Engineer: The target is a PLP-dependent transferase from Coriobacteriales, with this sequence: MTVSNDNNLGPLLPAGGGGPSLSALAALRRETDVAVWRRVSDVAQTCAKYLTCHPAVLAVRYPGLTTDASYQEASCTLEGGFGPLVDVCLARDGSWMRYDARHAIGDAREEVLRLERALGTL

The starting nanobody, numbered sequentially along its chain, is: AVQLQASGGGFVQPGGSLRLSCAASGFISSLKSMGWFRQAPGKEREFVSAIMLKLDYTYYADSVKGRFTISRDNSKNTVYLQMNSLRAEDTATYYCAASRYYSVLSKVYQYWGQGTQVTVSS

Modelled complex:
Amino acid sequence: MTVSNDNNLGPLLPAGGGGPSLSALAALRRETDVAVWRRVSDVAQTCAKYLTCHPAVLAVRYPGLTTDASYQEASCTLEGGFGPLVDVCLARDGSWMRYDARHAIGDAREEVLRLERALGTL
Amino acid sequence: AVQLQASGGGFVQPGGSLRLSCAASGFISSLKSMGWFRQAPGKEREFVSAIMLKLDYTYYADSVKGRFTISRDNSKNTVYLQMNSLRAEDTATYYCAASRYYSVLSKVYQYWGQGTQVTVSS
Repeated sequence: MTVSNDNNLGPLLPAGGGGPSLSALAALRRETDVAVWRRVSDVAQTCAKYLTCHPAVLAVRYPGLTTDASYQEASCTLEGGFGPLVDVCLARDGSWMRYDARHAIGDAREEVLRLERALGTL
Repeated sequence: AVQLQASGGGFVQPGGSLRLSCAASGFISSLKSMGWFRQAPGKEREFVSAIMLKLDYTYYADSVKGRFTISRDNSKNTVYLQMNSLRAEDTATYYCAASRYYSVLSKVYQYWGQGTQVTVSS
């Protein structure tokens, strides 16, 4: 039985750290409908803001956060939103995880709750 | 330091309603969540409802969803819990709490009010 689909980390999957690649985000934007891109970017932005104020999280990488190292470049090169990918460093072990808003099963409020439930297991 | 003043508890028959109030004072600008928790005799303290203040999202325990409504005034220094269709199992001491983090988990709430008793007589 795989634990990744129903484990307490829910929507979070392992990532390499360093934050989402801007070149990969630009490619994804070109392949994504404008309305869909705006929607997933809005969900990801809200989830990123939520994650920055959570005790289970050491760090967040999302190009839409004004404090992120990629913000300046992303604000000049990505149109319609900063994309669906949020990288999160977990306090328990320093590992990096990724939230992908393309896999959202609800609106931003519901996705925040899904993340809260997953992080509450830590 | 943040101080929380809760009020509004009492005795009510099944099917009745009560409205709890919680006023926050002190260094309230740092607060990210406010909410209500309850504890019945012999049971663990449990989440009832919360607002993630800057996100303006509300959350409810499944046992109270549809019957209870959390809200806040225009100043956002006071939160309310409107409790409708009350049942015997809602009998508990209700605690107002606040957190510097976005969370519904009691373990991350730093500030707690005095409990107010809600008794639903059968």

Analyst: Every structure and binding effect we discuss is predicted by computation, not measured.

Engineer: In which direction does changing the binder's tyrosine 101 to arginine push binding?

Analyst: Sharply downward, by prediction. Tyr101, in CDR3, rests against the target's Cys53, His54 and Pro55, while the arginine design has no reliable placement. A flexible, charged chain is probably a poor replacement for a broad ring on that loop.

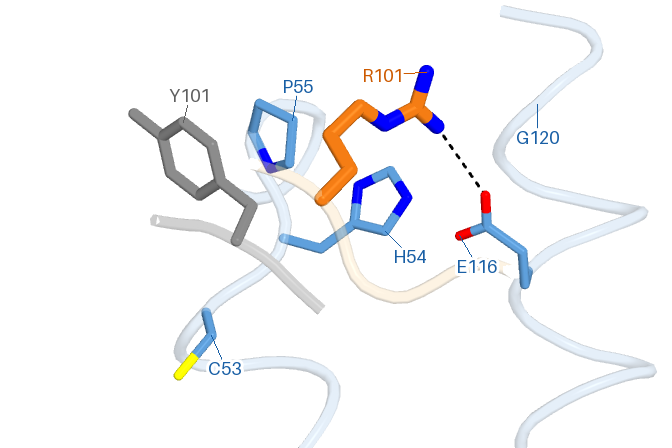
Tyrosine 101 (gray) to arginine (orange), with target residues including Cys53, His54 and Pro55 in blue. Each close-up shows one of several predicted models, with close polar atoms joined by dashes; the discussion ignores those that don't recur across predictions.

Engineer: True or false: tyrosine 102 to phenylalanine would cost some binding.

Analyst: True, the predicted loss is large. Tyr102 packs against the target's Tyr50 and Cys53 and shares a backbone hydrogen bond with the latter. Phenylalanine lacks only the hydroxyl and could in principle do all that, so the contacts don't explain why its binding position becomes uncertain.

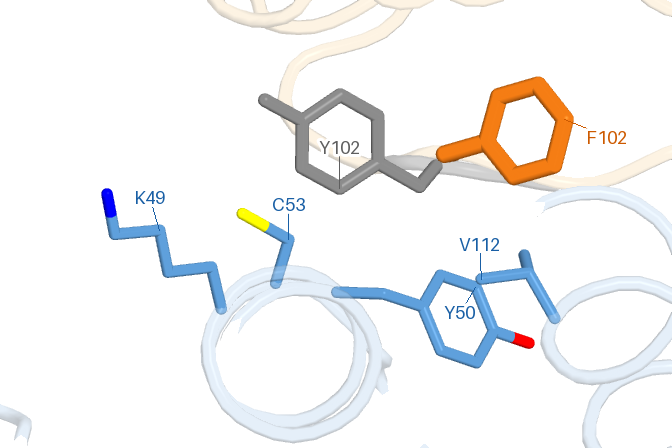
Tyrosine 102 to phenylalanine, beside the target's Lys49, Tyr50, Cys53 and Val112.

Engineer: Is leucine 55 to histidine worth pursuing for binding?

Analyst: No, it is expected to bind far worse. Leu55, in CDR2, lies against the target's Tyr50, and no convincing complex emerges with histidine. That aromatic surface may prefer a nonpolar partner.

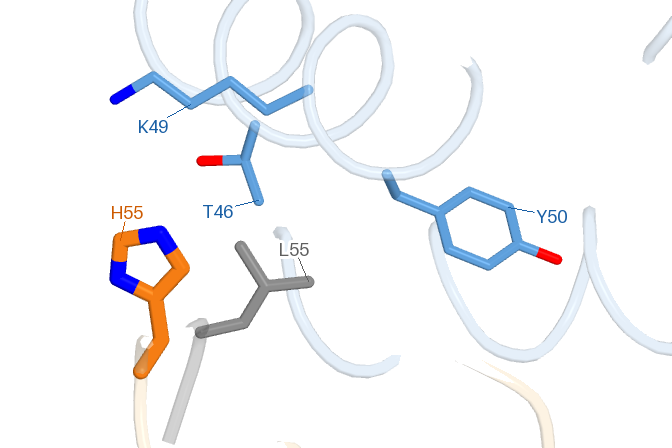
Leucine 55 to histidine, overlaid on the earlier pose near the target's Thr46, Lys49 and Tyr50.

Engineer: Does tyrosine 57 to tryptophan bind worse than the working design?

Analyst: Yes, far worse in the prediction. Tyr57 fits against the target's helical residues Thr46, Ala108 and Arg109. The tryptophan design cannot be placed with confidence, perhaps because the double ring is the wrong shape for that space.

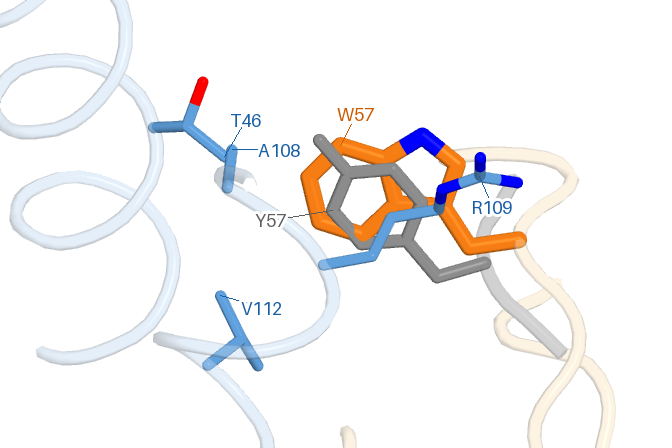
Tyrosine 57 to tryptophan, among the target's Thr46, Ala108, Arg109 and Val112.

Engineer: What happens to binding with serine 103 to glycine?

Analyst: It is predicted to fall steeply. Ser103 hydrogen-bonds to the target's Glu116, and the glycine design finds no dependable pose. Losing the hydroxyl is a plausible cause, and glycine may also loosen CDR3.

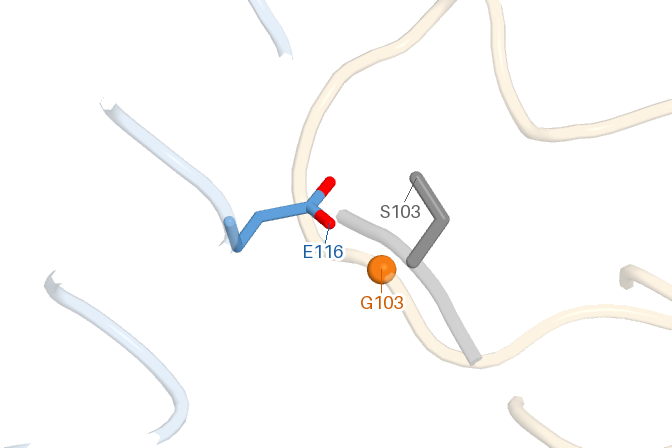
Serine 103 to glycine, next to the target's Glu116.

Engineer: What is the expected outcome of threonine 58 to valine, relative to the working design?

Analyst: Binding is expected to be badly impaired. Thr58 hydrogen-bonds through its backbone to the target's Arg109. Valine has the same backbone and a similar size, yet the complex becomes uncertain, which that contact alone doesn't explain.

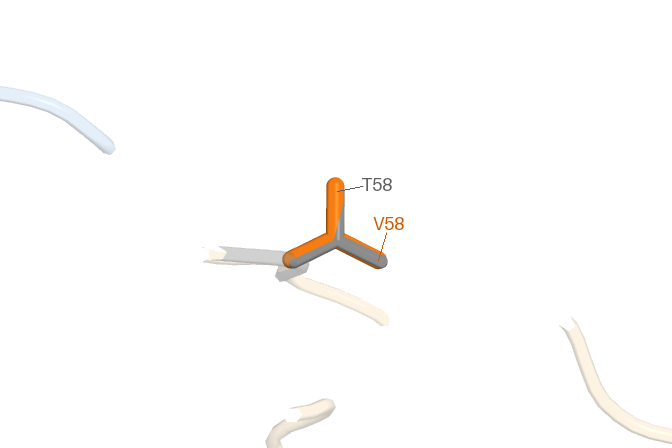
Threonine 58 to valine, overlaid on the earlier pose, with no target residue close enough to draw.

Engineer: Which way does leucine 105 to aspartate push binding?

Analyst: Strongly downward, as modelled. Leu105 only grazes the target's Glu116 and Gly120, but aspartate leaves the binder without a trustworthy placement. Its negative charge may be repelled by that glutamate.

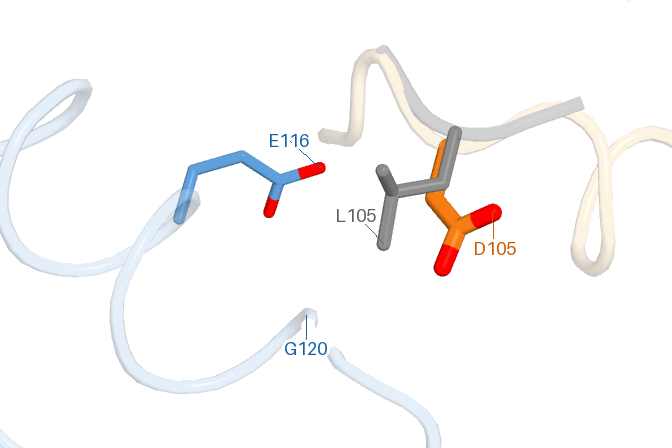
Leucine 105 to aspartate, overlaid on the earlier pose near the target's Glu116 and Gly120.

Engineer: True or false: valine 104 to threonine would weaken binding.

Analyst: True, much of the computed binding is lost. Val104 leans on the target's Glu116 and hydrogen-bonds to it through the backbone, whereas threonine yields no clear pose. The two side chains are nearly the same shape, which suggests that added polarity is the problem.

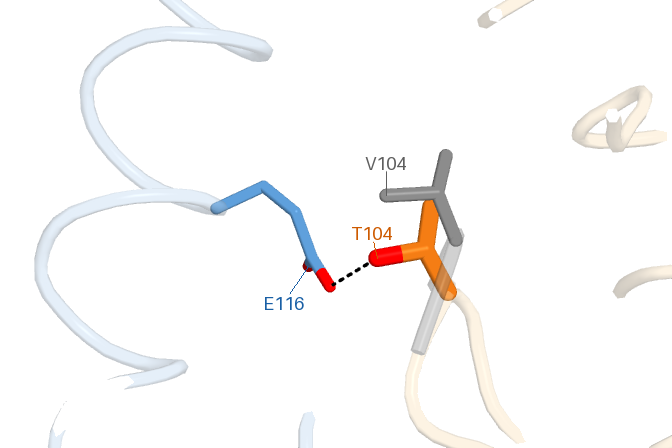
Valine 104 to threonine, beside the target's Glu116.

Engineer: Is lysine 107 to glutamate worth pursuing?

Analyst: No, predicted binding is far worse. Lys107 just brushes Gly120 and Leu122 at the end of the target chain, and the glutamate design has no reliable fit. A negative charge may be unwelcome near the target's Glu116 and terminal carboxylate.

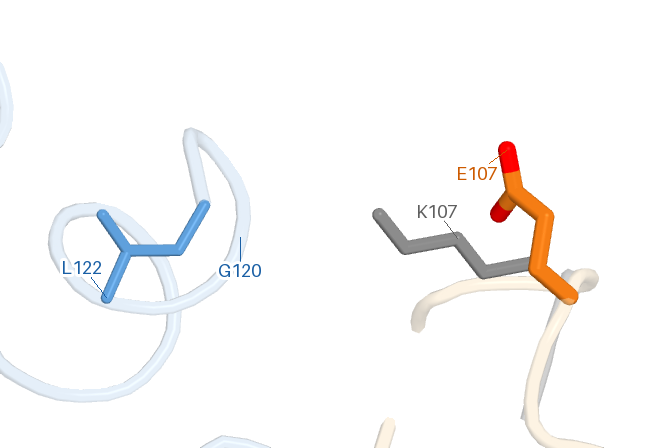
Lysine 107 to glutamate, overlaid on the earlier pose near the target's Gly120 and Leu122.

Engineer: Is tyrosine 59 to arginine worse at binding than the working design?

Analyst: Yes, by a wide predicted margin, so the starting sequence remains the working design. Tyr59 covers the target's Arg109 and Leu113 and hydrogen-bonds to the backbone of the former. The substitution gives no credible complex, possibly because it removes the ring and brings two positive charges together.

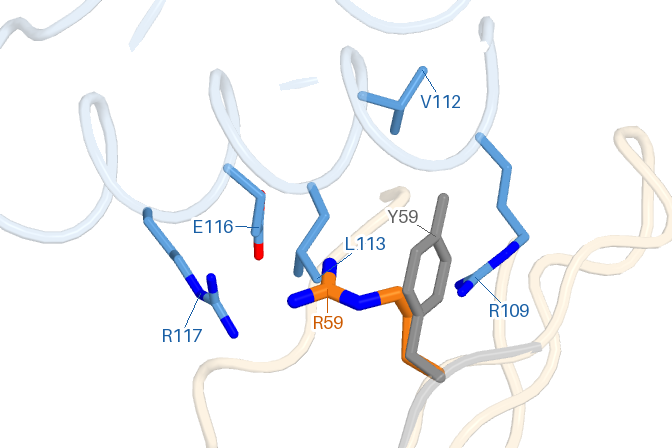
Tyrosine 59 to arginine, overlaid on the earlier pose near the target's Arg109, Val112 and Leu113.

Engineer: What happens to binding with lysine 107 to arginine?

Analyst: It is predicted to go up, and Arg107 enters the working design. Where lysine hardly reaches the target, arginine hydrogen-bonds to the backbone of the target's Gly120. It keeps the positive charge, and its longer reach and extra donors probably suit an exposed carbonyl at the helix end.

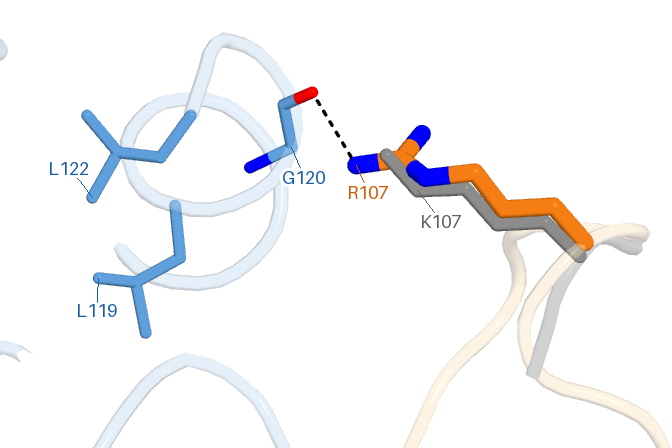
Lysine 107 to arginine, with the target's Leu119, Gly120 and Leu122.

Engineer: Give the expected outcome of leucine 31 to isoleucine against the working design.

Analyst: Predicted binding is comparable. Neither side chain at this CDR1 position makes lasting contact with the target, which may be why the exchange matters so little. The working design keeps Leu31.

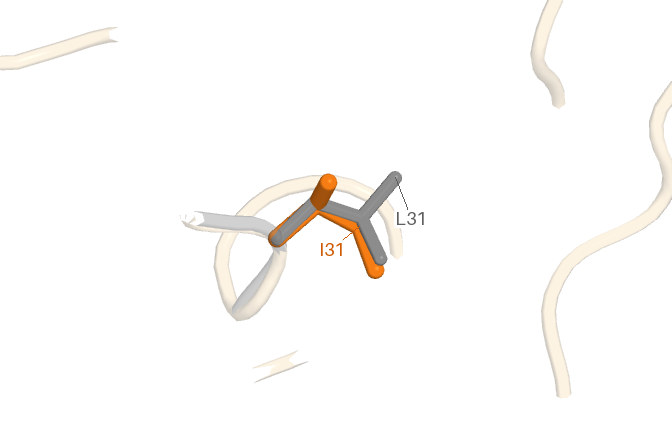
Leucine 31 to isoleucine, with no target residue close enough to draw.

Engineer: In which direction does serine 103 to asparagine move binding?

Analyst: Far downward, the prediction says. Serine's hydrogen bond to the target's Glu116 gives way to an uncertain pose, although asparagine can also donate hydrogen bonds. Taken with glycine, this suggests the position needs a donor of just serine's compact size.

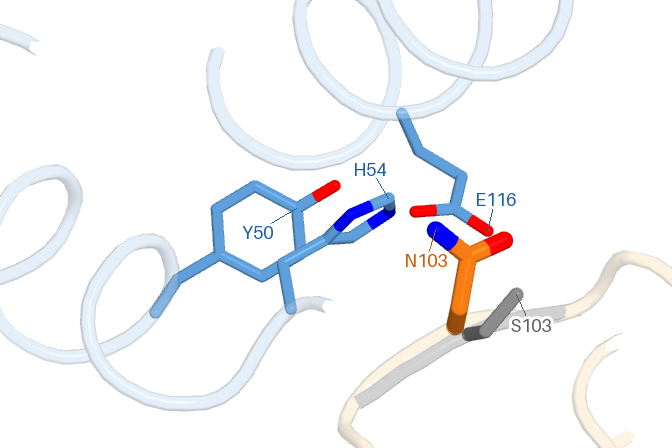
Serine 103 to asparagine, overlaid on the earlier pose near the target's Tyr50, His54 and Glu116.

Engineer: True or false: tyrosine 101 to threonine would cost some binding.

Analyst: True, the modelled cost is heavy. Tyrosine spans the target's Cys53, His54 and Pro55, and the threonine design cannot be positioned reliably. Since arginine also fares badly, the flat aromatic surface seems to be what matters.

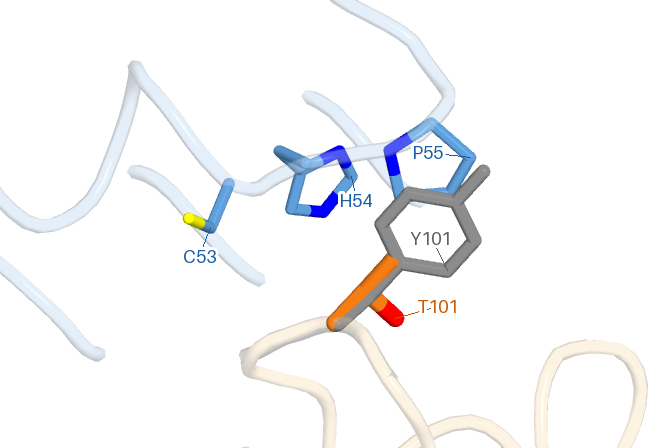
Tyrosine 101 to threonine, overlaid on the earlier pose near the target's Cys53, His54 and Pro55.

Engineer: Is valine 104 to leucine worth pursuing?

Analyst: Yes, it is predicted to bind far better, and Leu104 joins Arg107 in the working design. Leucine keeps valine's packing and backbone hydrogen bond with the target's Glu116, so no new contact explains the gain. Given the threonine result, a longer nonpolar side chain may simply fit that helix surface more snugly.

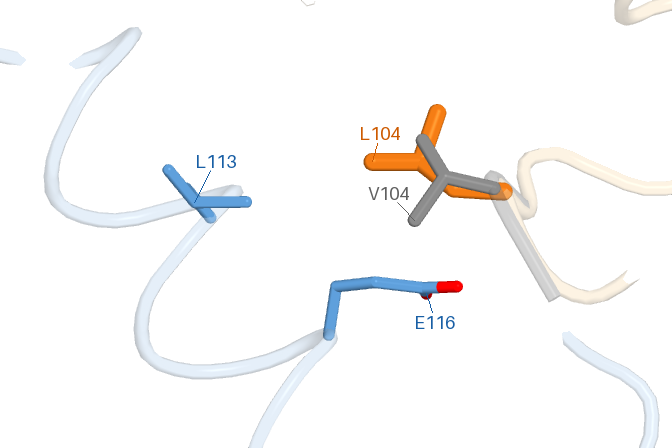
Valine 104 to leucine, beside the target's Leu113 and Glu116.

Engineer: Does valine 108 to leucine bind worse than the working design?

Analyst: Yes, computed binding is much worse. Both side chains touch the target's Pro55, but with leucine the binder's Tyr101 loses its contact with the target's His54. The extra bulk may disturb how that ring sits on the loop.

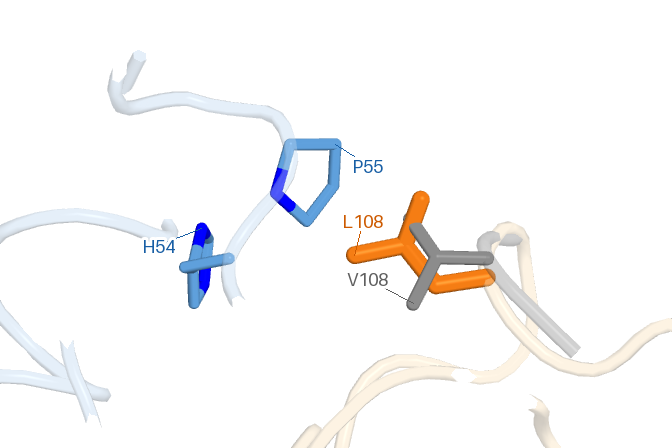
Valine 108 to leucine, beside the target's His54 and Pro55.

Engineer: What happens to binding with tyrosine 57 to threonine?

Analyst: It is expected to drop sharply. Tyrosine bridges the target's Thr46, Ala108 and Arg109, while threonine, probably too short to do so, gives no dependable complex. With tryptophan also poor, the site appears to suit a ring of tyrosine's size.

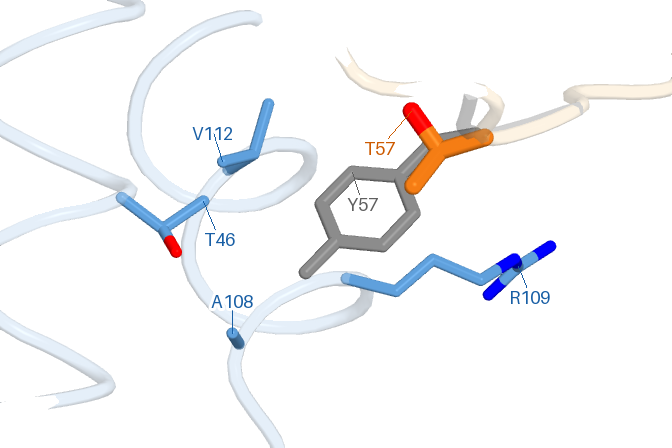
Tyrosine 57 to threonine, overlaid on the earlier pose near the target's Thr46, Ala108 and Arg109.

Engineer: What is the expected outcome of lysine 54 to glycine, relative to the working design?

Analyst: Predicted binding improves, and Gly54 is carried forward. Neither residue touches the target consistently, so the contacts offer no explanation. Glycine might let CDR2 turn more easily, but that is conjecture.

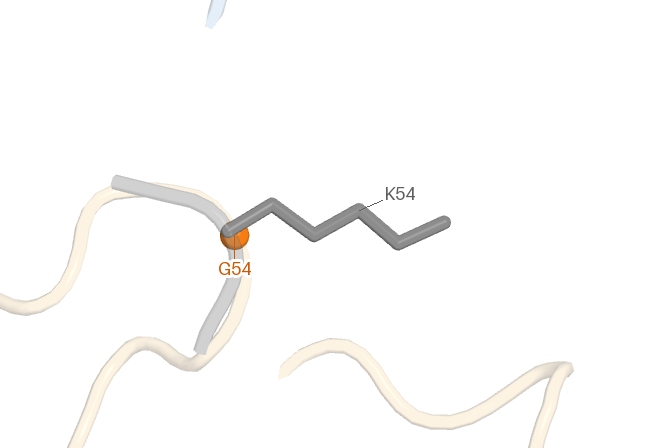
Lysine 54 to glycine, with no target residue close enough to draw.

Engineer: Which design ranks highest overall?

Analyst: The one combining lysine 107 to arginine, valine 104 to leucine and lysine 54 to glycine. It is predicted to bind far better than the start, with a confidently modelled interface. Its sequence is: AVQLQASGGGFVQPGGSLRLSCAASGFISSLKSMGWFRQAPGKEREFVSAIMLGLDYTYYADSVKGRFTISRDNSKNTVYLQMNSLRAEDTATYYCAASRYYSLLSRVYQYWGQGTQVTVSS

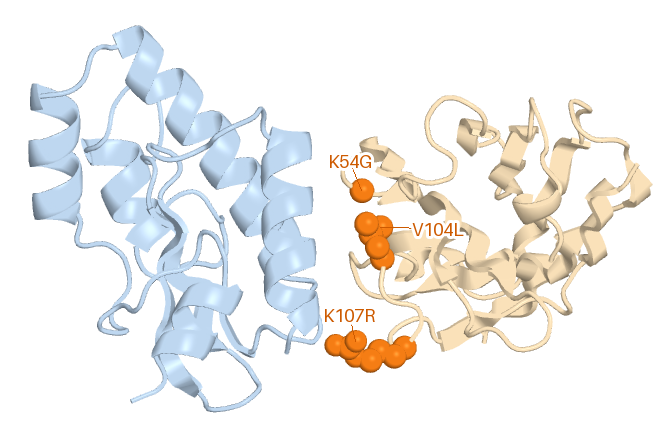
The whole final complex, with the target pale blue, the binder pale orange and the side chains that differ from the start as orange spheres.

Engineer: What does this target want from a binder?

Analyst: The predictions favor an interface carried by CDR2 and CDR3, with tyrosines doing much of the packing. The binder's Tyr57 and Tyr59 cover the helical surface around the target's Arg109, while its Tyr101 and Tyr102 cover the target's Tyr50 and the loop from Cys53 to Pro55. Nonpolar Met52 and Leu55 on the binder also meet that tyrosine.

Around the target's Glu116 and Gly120, they favor a binder with a small hydrogen-bond donor in Ser103, nonpolar Leu104 and Leu105, and a long, positive Arg107. They also prefer compact valine at binder position 108 and glycine at 54.

They argue against replacing those four binder tyrosines, even with the other aromatics tried at 57 and 102. On the binder, they also disfavor added polarity at 55 or 104, negative charge at 105 or 107, resizing Ser103, valine at 58, and extra bulk at 108.